# Editing a nanobody against UPF0235 protein HA274_00240

The site posed a mixed chemical problem: a helix rich in lysine and arginine lay beside a strand offering both nonpolar side chains and backbone polar groups. Lysine and arginine have charged tips on long hydrocarbon stems, so a partner can meet them with opposite charge, nonpolar surface or both.

The target was UPF0235 protein HA274_00240 from the TACK group, possibly a single domain of it, and the binder was a 121-residue nanobody. All structures and binding effects described here were computed, and none was measured.

Target sequence: MNLVETKDGTIMEVFVKPNQQQFKVALEGEEIVVFSTEEPAKNKANKEIIKELSRLFKTQVELASGATSREKKLAVKGLNKAETERIIRESGR

Starting nanobody: QVQLQESGGGLEQPGGSLRLSCATSGVTLDRYFMGWYRQAPGKQRELVATFLGVGTADYADFVEGRFTISRDNAKNTVYLQMNGLRPEDTAVYYCHAEPIYNPGGPDEEYWGQGTQVTVSS

This is the structural model for those sequences.
């Protein structure tokens, strides 16, 4: 699982699958996969991802890199690596 | 209460420039997707540009690098710099605010009244 702790939170690297029936987060092997319901148009999927992940982690999530890529780095503010990993594993059940 | 007030629209020639302003109150800009939409007569409202939070902005493909979204947090104001105007840019431009994560508060999006931009043919 690709998580990097920073002074302000945790950066997670995810792969985005667009056009899915429902939003969810899952582990596929060691990869964090975000299932987006939106079209691959960057602004619709990016808004959904940021909004839904912020709800999941109960803190603001920011897009650090990958605005036009399915491979994205997302900053989870105020959570450490262990807390972030736990929430991801719990959501994938 | 959230309030959004647009200004800066008007009539321009092709190739001209305008700067739109959206004065906000009741909004902490960093906690909203702040952006601009437009609507031409008989068409659906469409995204022009939006912040994705603190620093990253997205633009619609038709912008083609001609417009720049910016903000001044001290003034609680969002801007849209419009260069290289074309007749196809003729529309009412709306400021938009959509909360990113607002626990315990209203989860509503907000629109300004709109400002008319007209580019002569």
């Amino acid at each position: 699982m690709n998580l990097v702790e920073t002074k302000d939170g945790t950066i997670m690297e995810v792969f985005v699958k667009p056009n899915q029936q429902q939003f969810k987060v899952a582990l596929e092997g060691e990869e964090i996969v975000v299932f987006s319901t939106e079209e691959p148009a960057k602004n619709k999927a990016n808004k959904e991802i940021i909004k839904e992940l912020s709800r999941l982690f109960k803190t603001q999530v920011e897009l650090a890199s990958g605005a036009t890529s399915r491979e994205k780095k997302l900053a989870v503010k105020g959570l450490n690596k262990a807390e972030t990993e736990r929430i991801i594993r719990e959501s994938g059940r | 209460q959230v309030q959004l007030q647009e200004s800066g629209g008007g009539l321009e020639q092709p190739g001209g420039s305008l700067r739109l302003s959206c004065a906000t109150s009741g909004v902490t800009l960093d906690r909203y997707f702040m952006g601009w939409y437009r609507q031409a007569p008989g068409k659906q409202r469409e995204l022009v540009a939006t912040f994705l939070g603190v620093g990253t902005a997205d633009y619609a493909d038709f912008v083609e690098g001609r417009f720049t979204i910016s903000r001044d947090n001290a003034k609680n104001t969002v801007y849209l710099q419009m260069n290289g105007l074309r007749p196809e840019d003729t529309a009412v431009y709306y400021c938009h605010a959509e909360p990113i994560y607002n626990p315990g508060g209203p989860d509503e999006e907000y629109w300004g009244q709109g400002t008319q931009v007209t580019v002569s043919s």

Residues are numbered sequentially along each chain, without an antibody numbering scheme. Every edit was made in the binder and compared with the working design, the best sequence up to that point.

In the starting model, the binder's Phe33 in CDR1 rested against the target helix, while CDR2 lay between the helix and the strand. From CDR3, Glu98 and Asp107 formed salt bridges with the helix, and Tyr101 reached its far end.

## Round 1: Phe33Met

The Phe33Met variant was predicted to perform worse than the working design. Phenylalanine had covered target Lys47, Ile50 and Lys51; methionine no longer reached Lys51, and binder Tyr101 lost target Arg55. A flexible chain probably covered this patch less well than a broad ring.

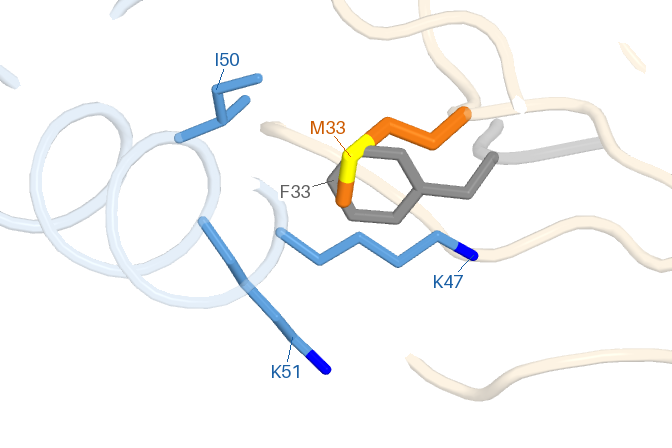
Phe33Met beside target Lys47, Ile50 and Lys51, with the old side chain gray, the new one orange and target residues blue. Here and below, any dashes link polar atoms that lie close in one sampled model; the description keeps to bonds found in a majority of the models.

## Round 2: Phe33Leu and Val54Leu

This variant was expected to bind far more weakly. Leu33 retained only target Lys47. In CDR2, Leu54 kept target Glu62 and added Ala64, while binder Leu52 gained contact and a backbone hydrogen bond with target Leu63. Reduced helix coverage may have outweighed these gains, though the edits were not separated.

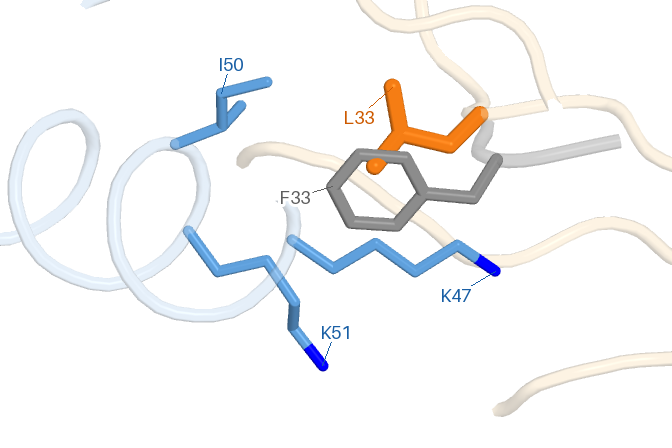
Phe33Leu with target Lys47, Ile50 and Lys51.

## Round 3: Arg31Glu

With Arg31Glu, the complex was predicted to form about as readily. Either side chain at this CDR1 position only grazed target Gln60, which may explain why reversing the charge mattered little. Binder Thr50 lost contact with target Lys47, and the edit was not kept.

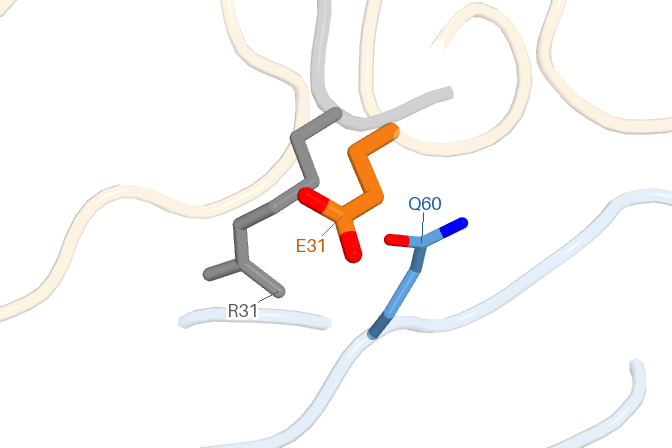
Arg31Glu near target Gln60.

## Round 4: Phe33Asp and Glu98Ser

Modelled target engagement fell sharply with this pair. It removed both the ring and Glu98's salt bridges to target Lys47 and Lys51. No reliable binding geometry emerged, so the new contacts were unknown. An aspartate near the lysines apparently could not replace what the pair took away.

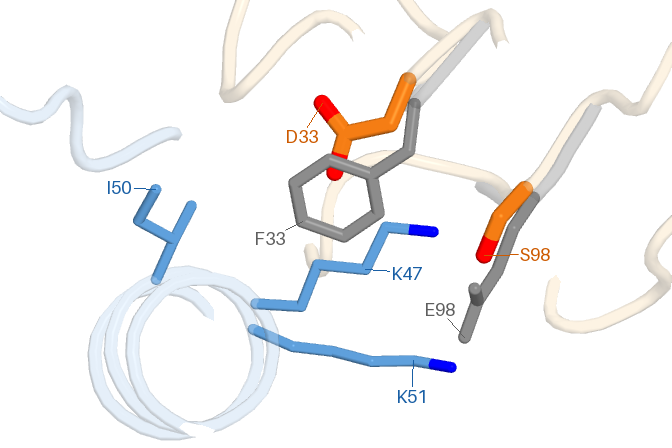
Phe33Asp and Glu98Ser overlaid on the earlier design's pose, with target Lys47, Ile50 and Lys51.

## Round 5: Tyr101Ala

Tyr101Ala disfavored binding in the prediction. Tyrosine had lain against target Ser54, Arg55, Lys58 and Thr59 and hydrogen-bonded to the Lys58 backbone. Alanine touched only Lys51, and binder Ile100 lost target Gln60. Binder Pro103 picked up target Lys58, but that seemed a poor substitute for the ring.

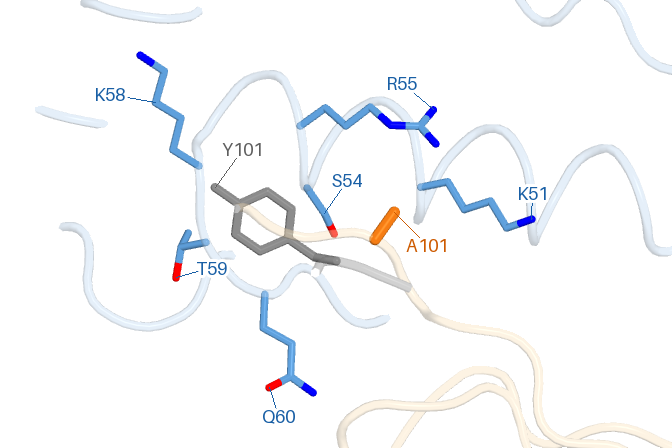
Tyr101Ala among target Lys51, Ser54, Arg55, Lys58, Thr59 and Gln60.

## Round 6: Thr56Arg

Predicted binding stayed about level with Thr56Arg. The CDR2 threonine had scarcely reached target Leu63; arginine lay against it and hydrogen-bonded to the Leu63 and Ala64 backbone. The cost of ordering and desolvating a long charged chain may have offset those bonds. Threonine stayed.

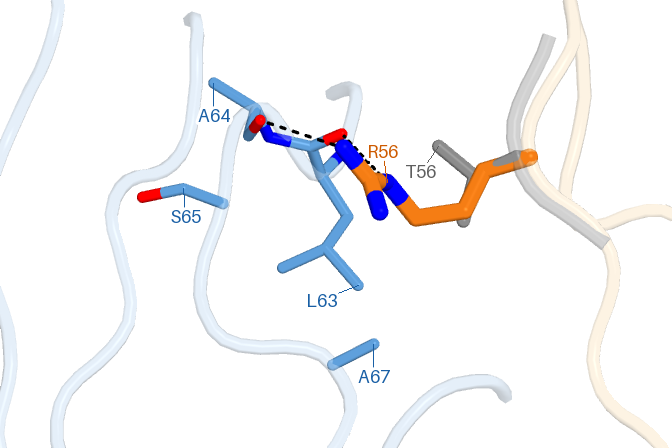
Thr56Arg beside target Leu63, Ala64, Ser65 and Ala67.

## Round 7: Pro99Asp

The Pro99Asp variant performed on par with the working design in the model and was set aside. Both residues at this CDR3 position merely brushed target Lys51, so the acid gained no salt bridge. New CDR2 contacts with target Leu63 and Ala64 brought no evident benefit.

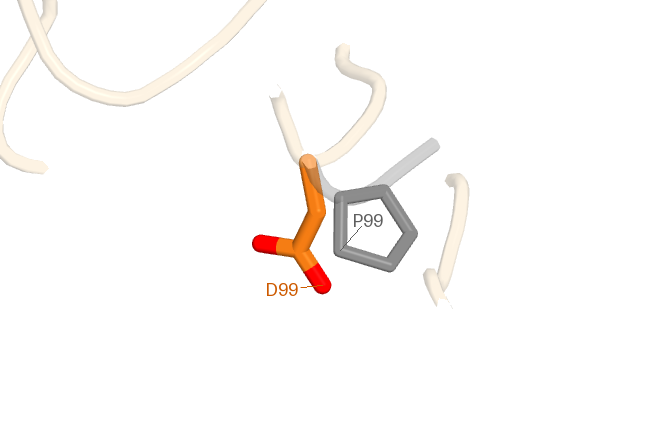
Pro99Asp, with no target residue close enough to be drawn.

## Round 8: Thr56Val

Thr56Val was expected to bind more strongly and became the working design. Swapping a hydroxyl for a methyl turned a marginal contact into packing against target Leu63 and Ala64. Binder Leu52 also gained Leu63, and Tyr101 gained target Gln60. A compact nonpolar group plausibly suited this stretch of strand.

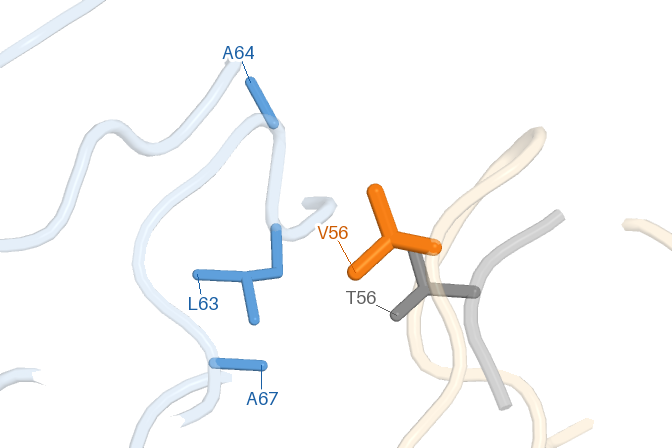
Thr56Val with target Leu63, Ala64 and Ala67.

## Round 9: Asp30Ser and Arg31Glu

With these CDR1 edits, the complex was predicted to form less readily. Ser30 preserved the backbone hydrogen bond to target Gln60, and position 31 remained peripheral. Farther away, binder Thr50, Leu52 and Val56 lost target Lys47, Leu63 and Ala64, respectively. Arg31Glu alone had been neutral in an earlier background, hinting at Asp30Ser or the combination.

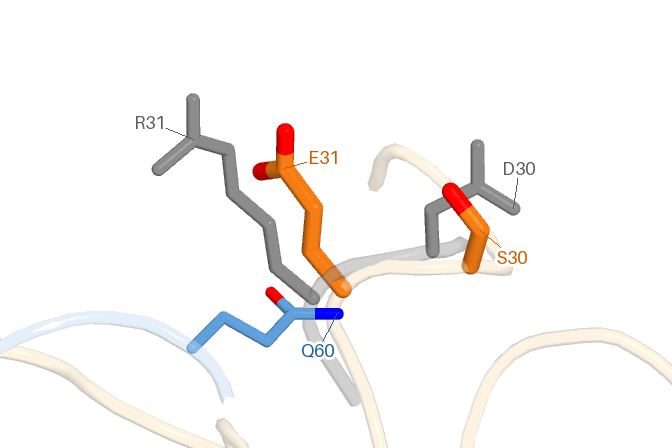
Asp30Ser and Arg31Glu near target Gln60.

## Round 10: Pro99Leu

Computed target engagement improved with Pro99Leu, which was carried forward. Leucine, like proline, hardly touched target Lys51, and binder Tyr101 lost target Gln60. The contacts did not explain the gain.

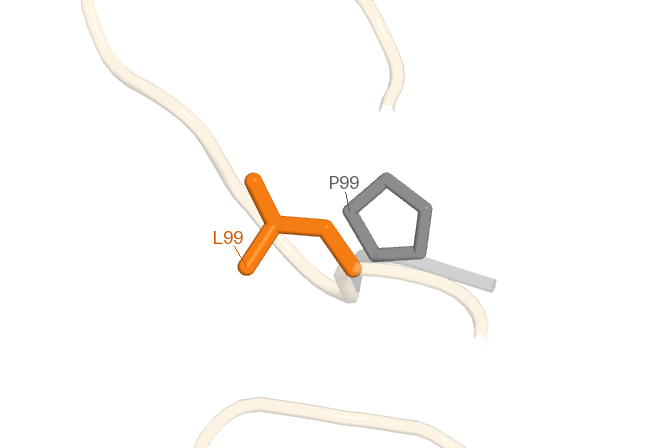
Pro99Leu, with no target residue near enough to appear.

## Round 11: Leu52Met and Ala57Asn

These CDR2 edits disfavored predicted binding. Leu52 had by now bridged target Asn46, Ile50 and Leu63, with a backbone-to-backbone hydrogen bond to Leu63. Methionine kept all of this and added Asn43 and Lys47, although binder Thr50 lost Lys47. Position 57 still only skimmed target Ala67. The contacts gave no clear cause, and neither edit could be singled out.

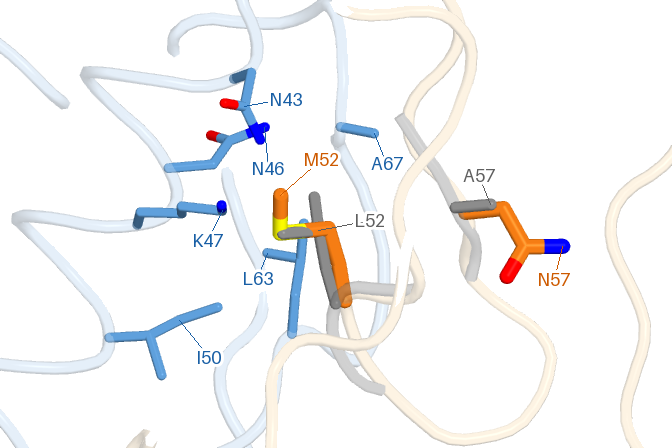
Leu52Met and Ala57Asn with target Asn43, Asn46, Lys47, Ile50, Leu63 and Ala67.

## Round 12: Gly55Thr and Asp58Glu

Predicted binding went up, and both CDR2 edits entered the working design. Position 55 made no steady target contact before or after. Asp58 had touched target Lys42 and Asn43 and hydrogen-bonded to Asn46; glutamate gave up Lys42 but hydrogen-bonded to both asparagines. Its extra reach may have helped, though a contribution from Thr55 could not be excluded.

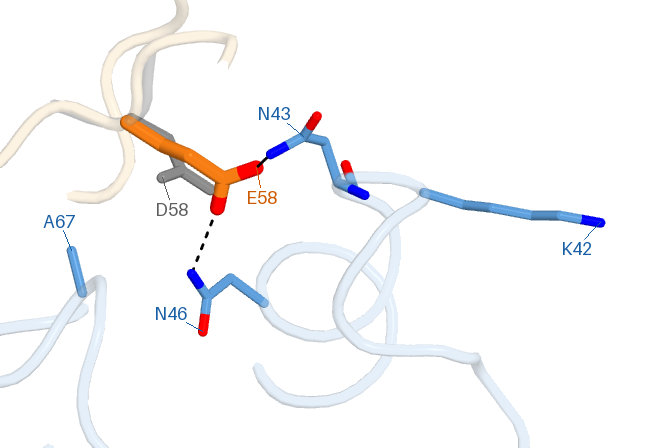
Asp58Glu with target Lys42, Asn43, Asn46 and Ala67.

## Round 13: Phe33Val

The Phe33Val variant was predicted to perform far worse, and the model could not place it reliably on the target. Valine was probably too short to span target Lys47, Ile50 and Lys51. Together with methionine's result, this suggested that nonpolar character alone was insufficient here.

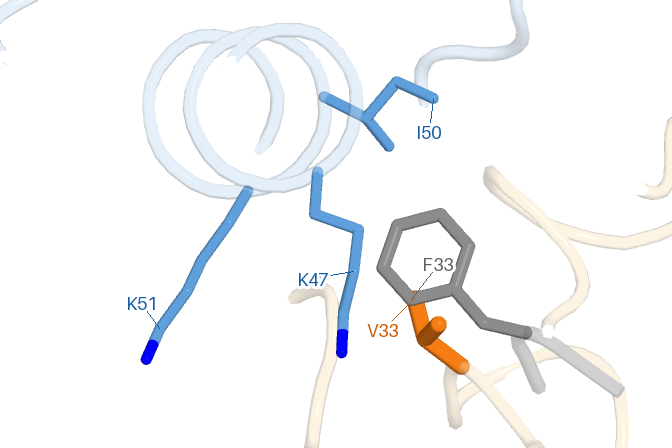
Phe33Val with target Lys47, Ile50 and Lys51.

## Round 14: Tyr101Glu

Tyr101Glu was expected to bind much more weakly. Glutamate kept target Ser54 but lost Arg55, Lys58 and Thr59, and binder Ile100 again lost target Gln60. No salt bridge formed despite the nearby positive charges. As with alanine, the missing aromatic surface was the likely problem.

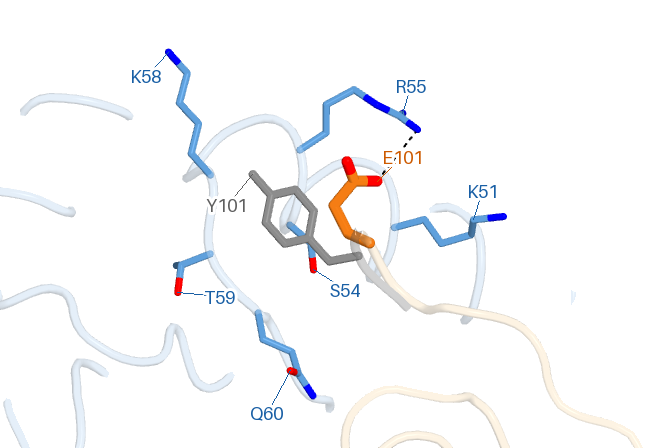
Tyr101Glu among target Lys51, Ser54, Arg55, Lys58, Thr59 and Gln60.

## Round 15: Leu52Pro

With Leu52Pro, the modelled complex formed far less readily. Proline retained target Asn46 but lost Ile50, Leu63 and the backbone hydrogen bond. Binder Tyr37 and Thr50 also lost their hold on target Lys47. Proline's short ring and restricted backbone probably prevented CDR2 from meeting helix and strand together.

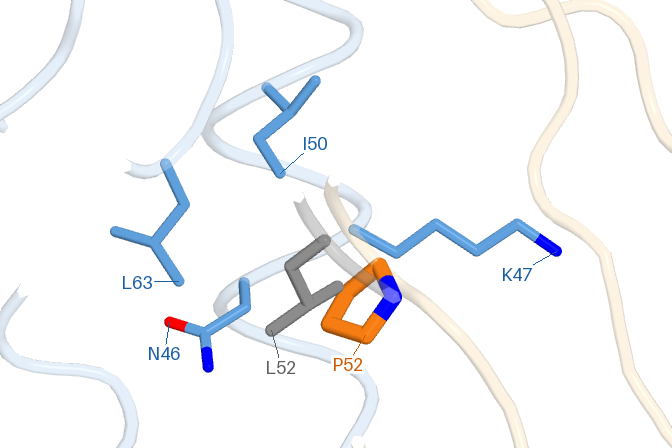
Leu52Pro with target Asn46, Lys47, Ile50 and Leu63.

## Round 16: Val56Thr

Predicted target engagement was comparable after this reversion, and valine stayed. Threonine now touched target Leu63 and hydrogen-bonded to the Leu63 and Ala64 backbone, perhaps compensating for valine's lost packing against Ala64. Valine's earlier advantage therefore appeared to depend on the surrounding sequence.

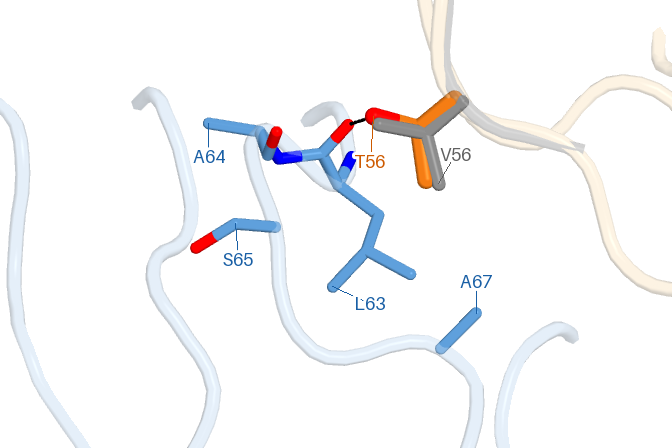
Val56Thr beside target Leu63, Ala64, Ser65 and Ala67.

## Round 17: Thr50Trp and Val56Ile

This CDR2 pair strongly disfavored binding in the model. Trp50 kept target Lys47 and added Asn43, while Ile56 matched valine's contacts. However, binder Tyr37 lost its hydrogen bond to Lys47, and Leu52 lost target Ile50 and its backbone bond to Leu63. The added bulk may have displaced these neighbors, but neither edit was tested alone.

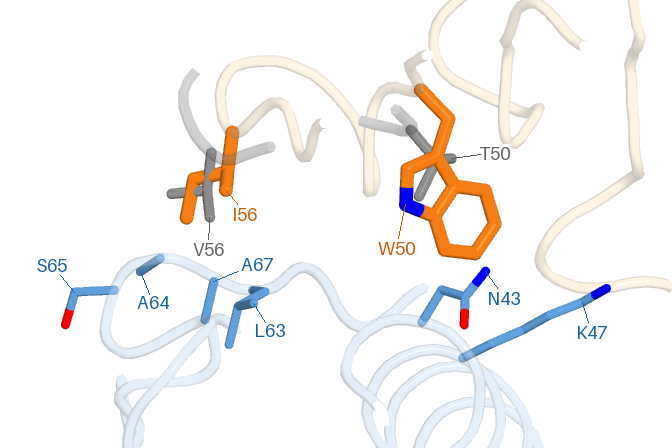
Thr50Trp and Val56Ile with target Asn43, Lys47, Leu63, Ala64, Ser65 and Ala67.

## Round 18: Leu52Arg and Gly53Ile

Predicted binding dropped steeply, leaving no trustworthy arrangement to inspect. The pair replaced the bridging leucine with a positive charge and enlarged a glycine that had lightly touched target Glu62 and Leu63. Charge repulsion near the helix or crowding at the strand could each have contributed.

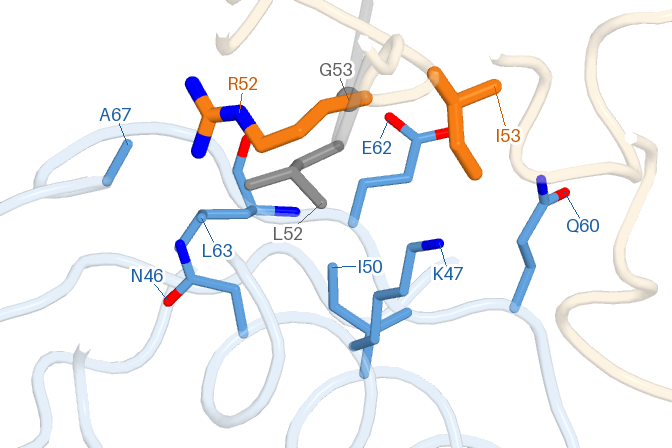
Leu52Arg and Gly53Ile with target Asn46, Lys47, Ile50, Gln60, Glu62, Leu63 and Ala67.

## Round 19: Leu52Ile

The Leu52Ile variant was predicted to perform worse. Isoleucine kept target Asn46 and Leu63 but lost Ile50 and the backbone hydrogen bond, while binder Val56 lost target Leu63 and Ala64. Since the residues are isomers, shape was the likely cause: branching nearer the backbone seemed to fit less well.

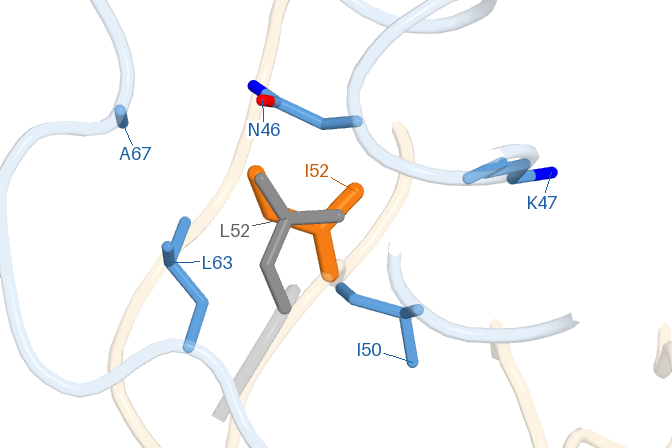
Leu52Ile with target Asn46, Lys47, Ile50, Leu63 and Ala67.

## The resulting design

The best design overall came from round 12 and carried Gly55Thr, Thr56Val, Asp58Glu and Pro99Leu. It was predicted to bind far better than the starting nanobody, with a confidently modelled interface.

Final sequence: QVQLQESGGGLEQPGGSLRLSCATSGVTLDRYFMGWYRQAPGKQRELVATFLGVTVAEYADFVEGRFTISRDNAKNTVYLQMNGLRPEDTAVYYCHAELIYNPGGPDEEYWGQGTQVTVSS

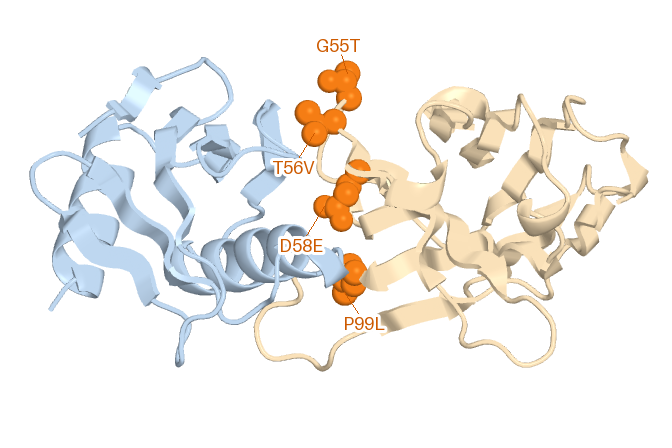
The whole final complex, with the target pale blue, the binder pale orange and side chains that differ from the start as orange spheres.

## What this target wants from a binder

The predictions favored aromatic rings against the helix: binder Phe33 over target Lys47, Ile50 and Lys51, and binder Tyr101 over target Ser54, Arg55, Lys58 and Thr59. Acids sat alongside these rings, with binder Glu98 pairing with target Lys47 and Lys51, and Asp107 with Lys51, though neither was tested alone.

In CDR2, the models favored leucine at 52, joining target Ile50 to Leu63 while hydrogen-bonding to the strand backbone. Position 56 accepted compact valine or, in the final background, threonine against target Leu63. Binder Glu58, introduced with Thr55, supplied hydrogen bonds to target Asn43 and Asn46. Leucine at 99 was preferred for reasons the contacts did not reveal.

The predictions argued against replacing either ring with a smaller or acidic side chain, against proline or isoleucine at 52, and against enlarging positions 50 and 56 together. Extra contacts were no guarantee of progress, and every edit that was kept left Phe33, Leu52 and Tyr101 in place.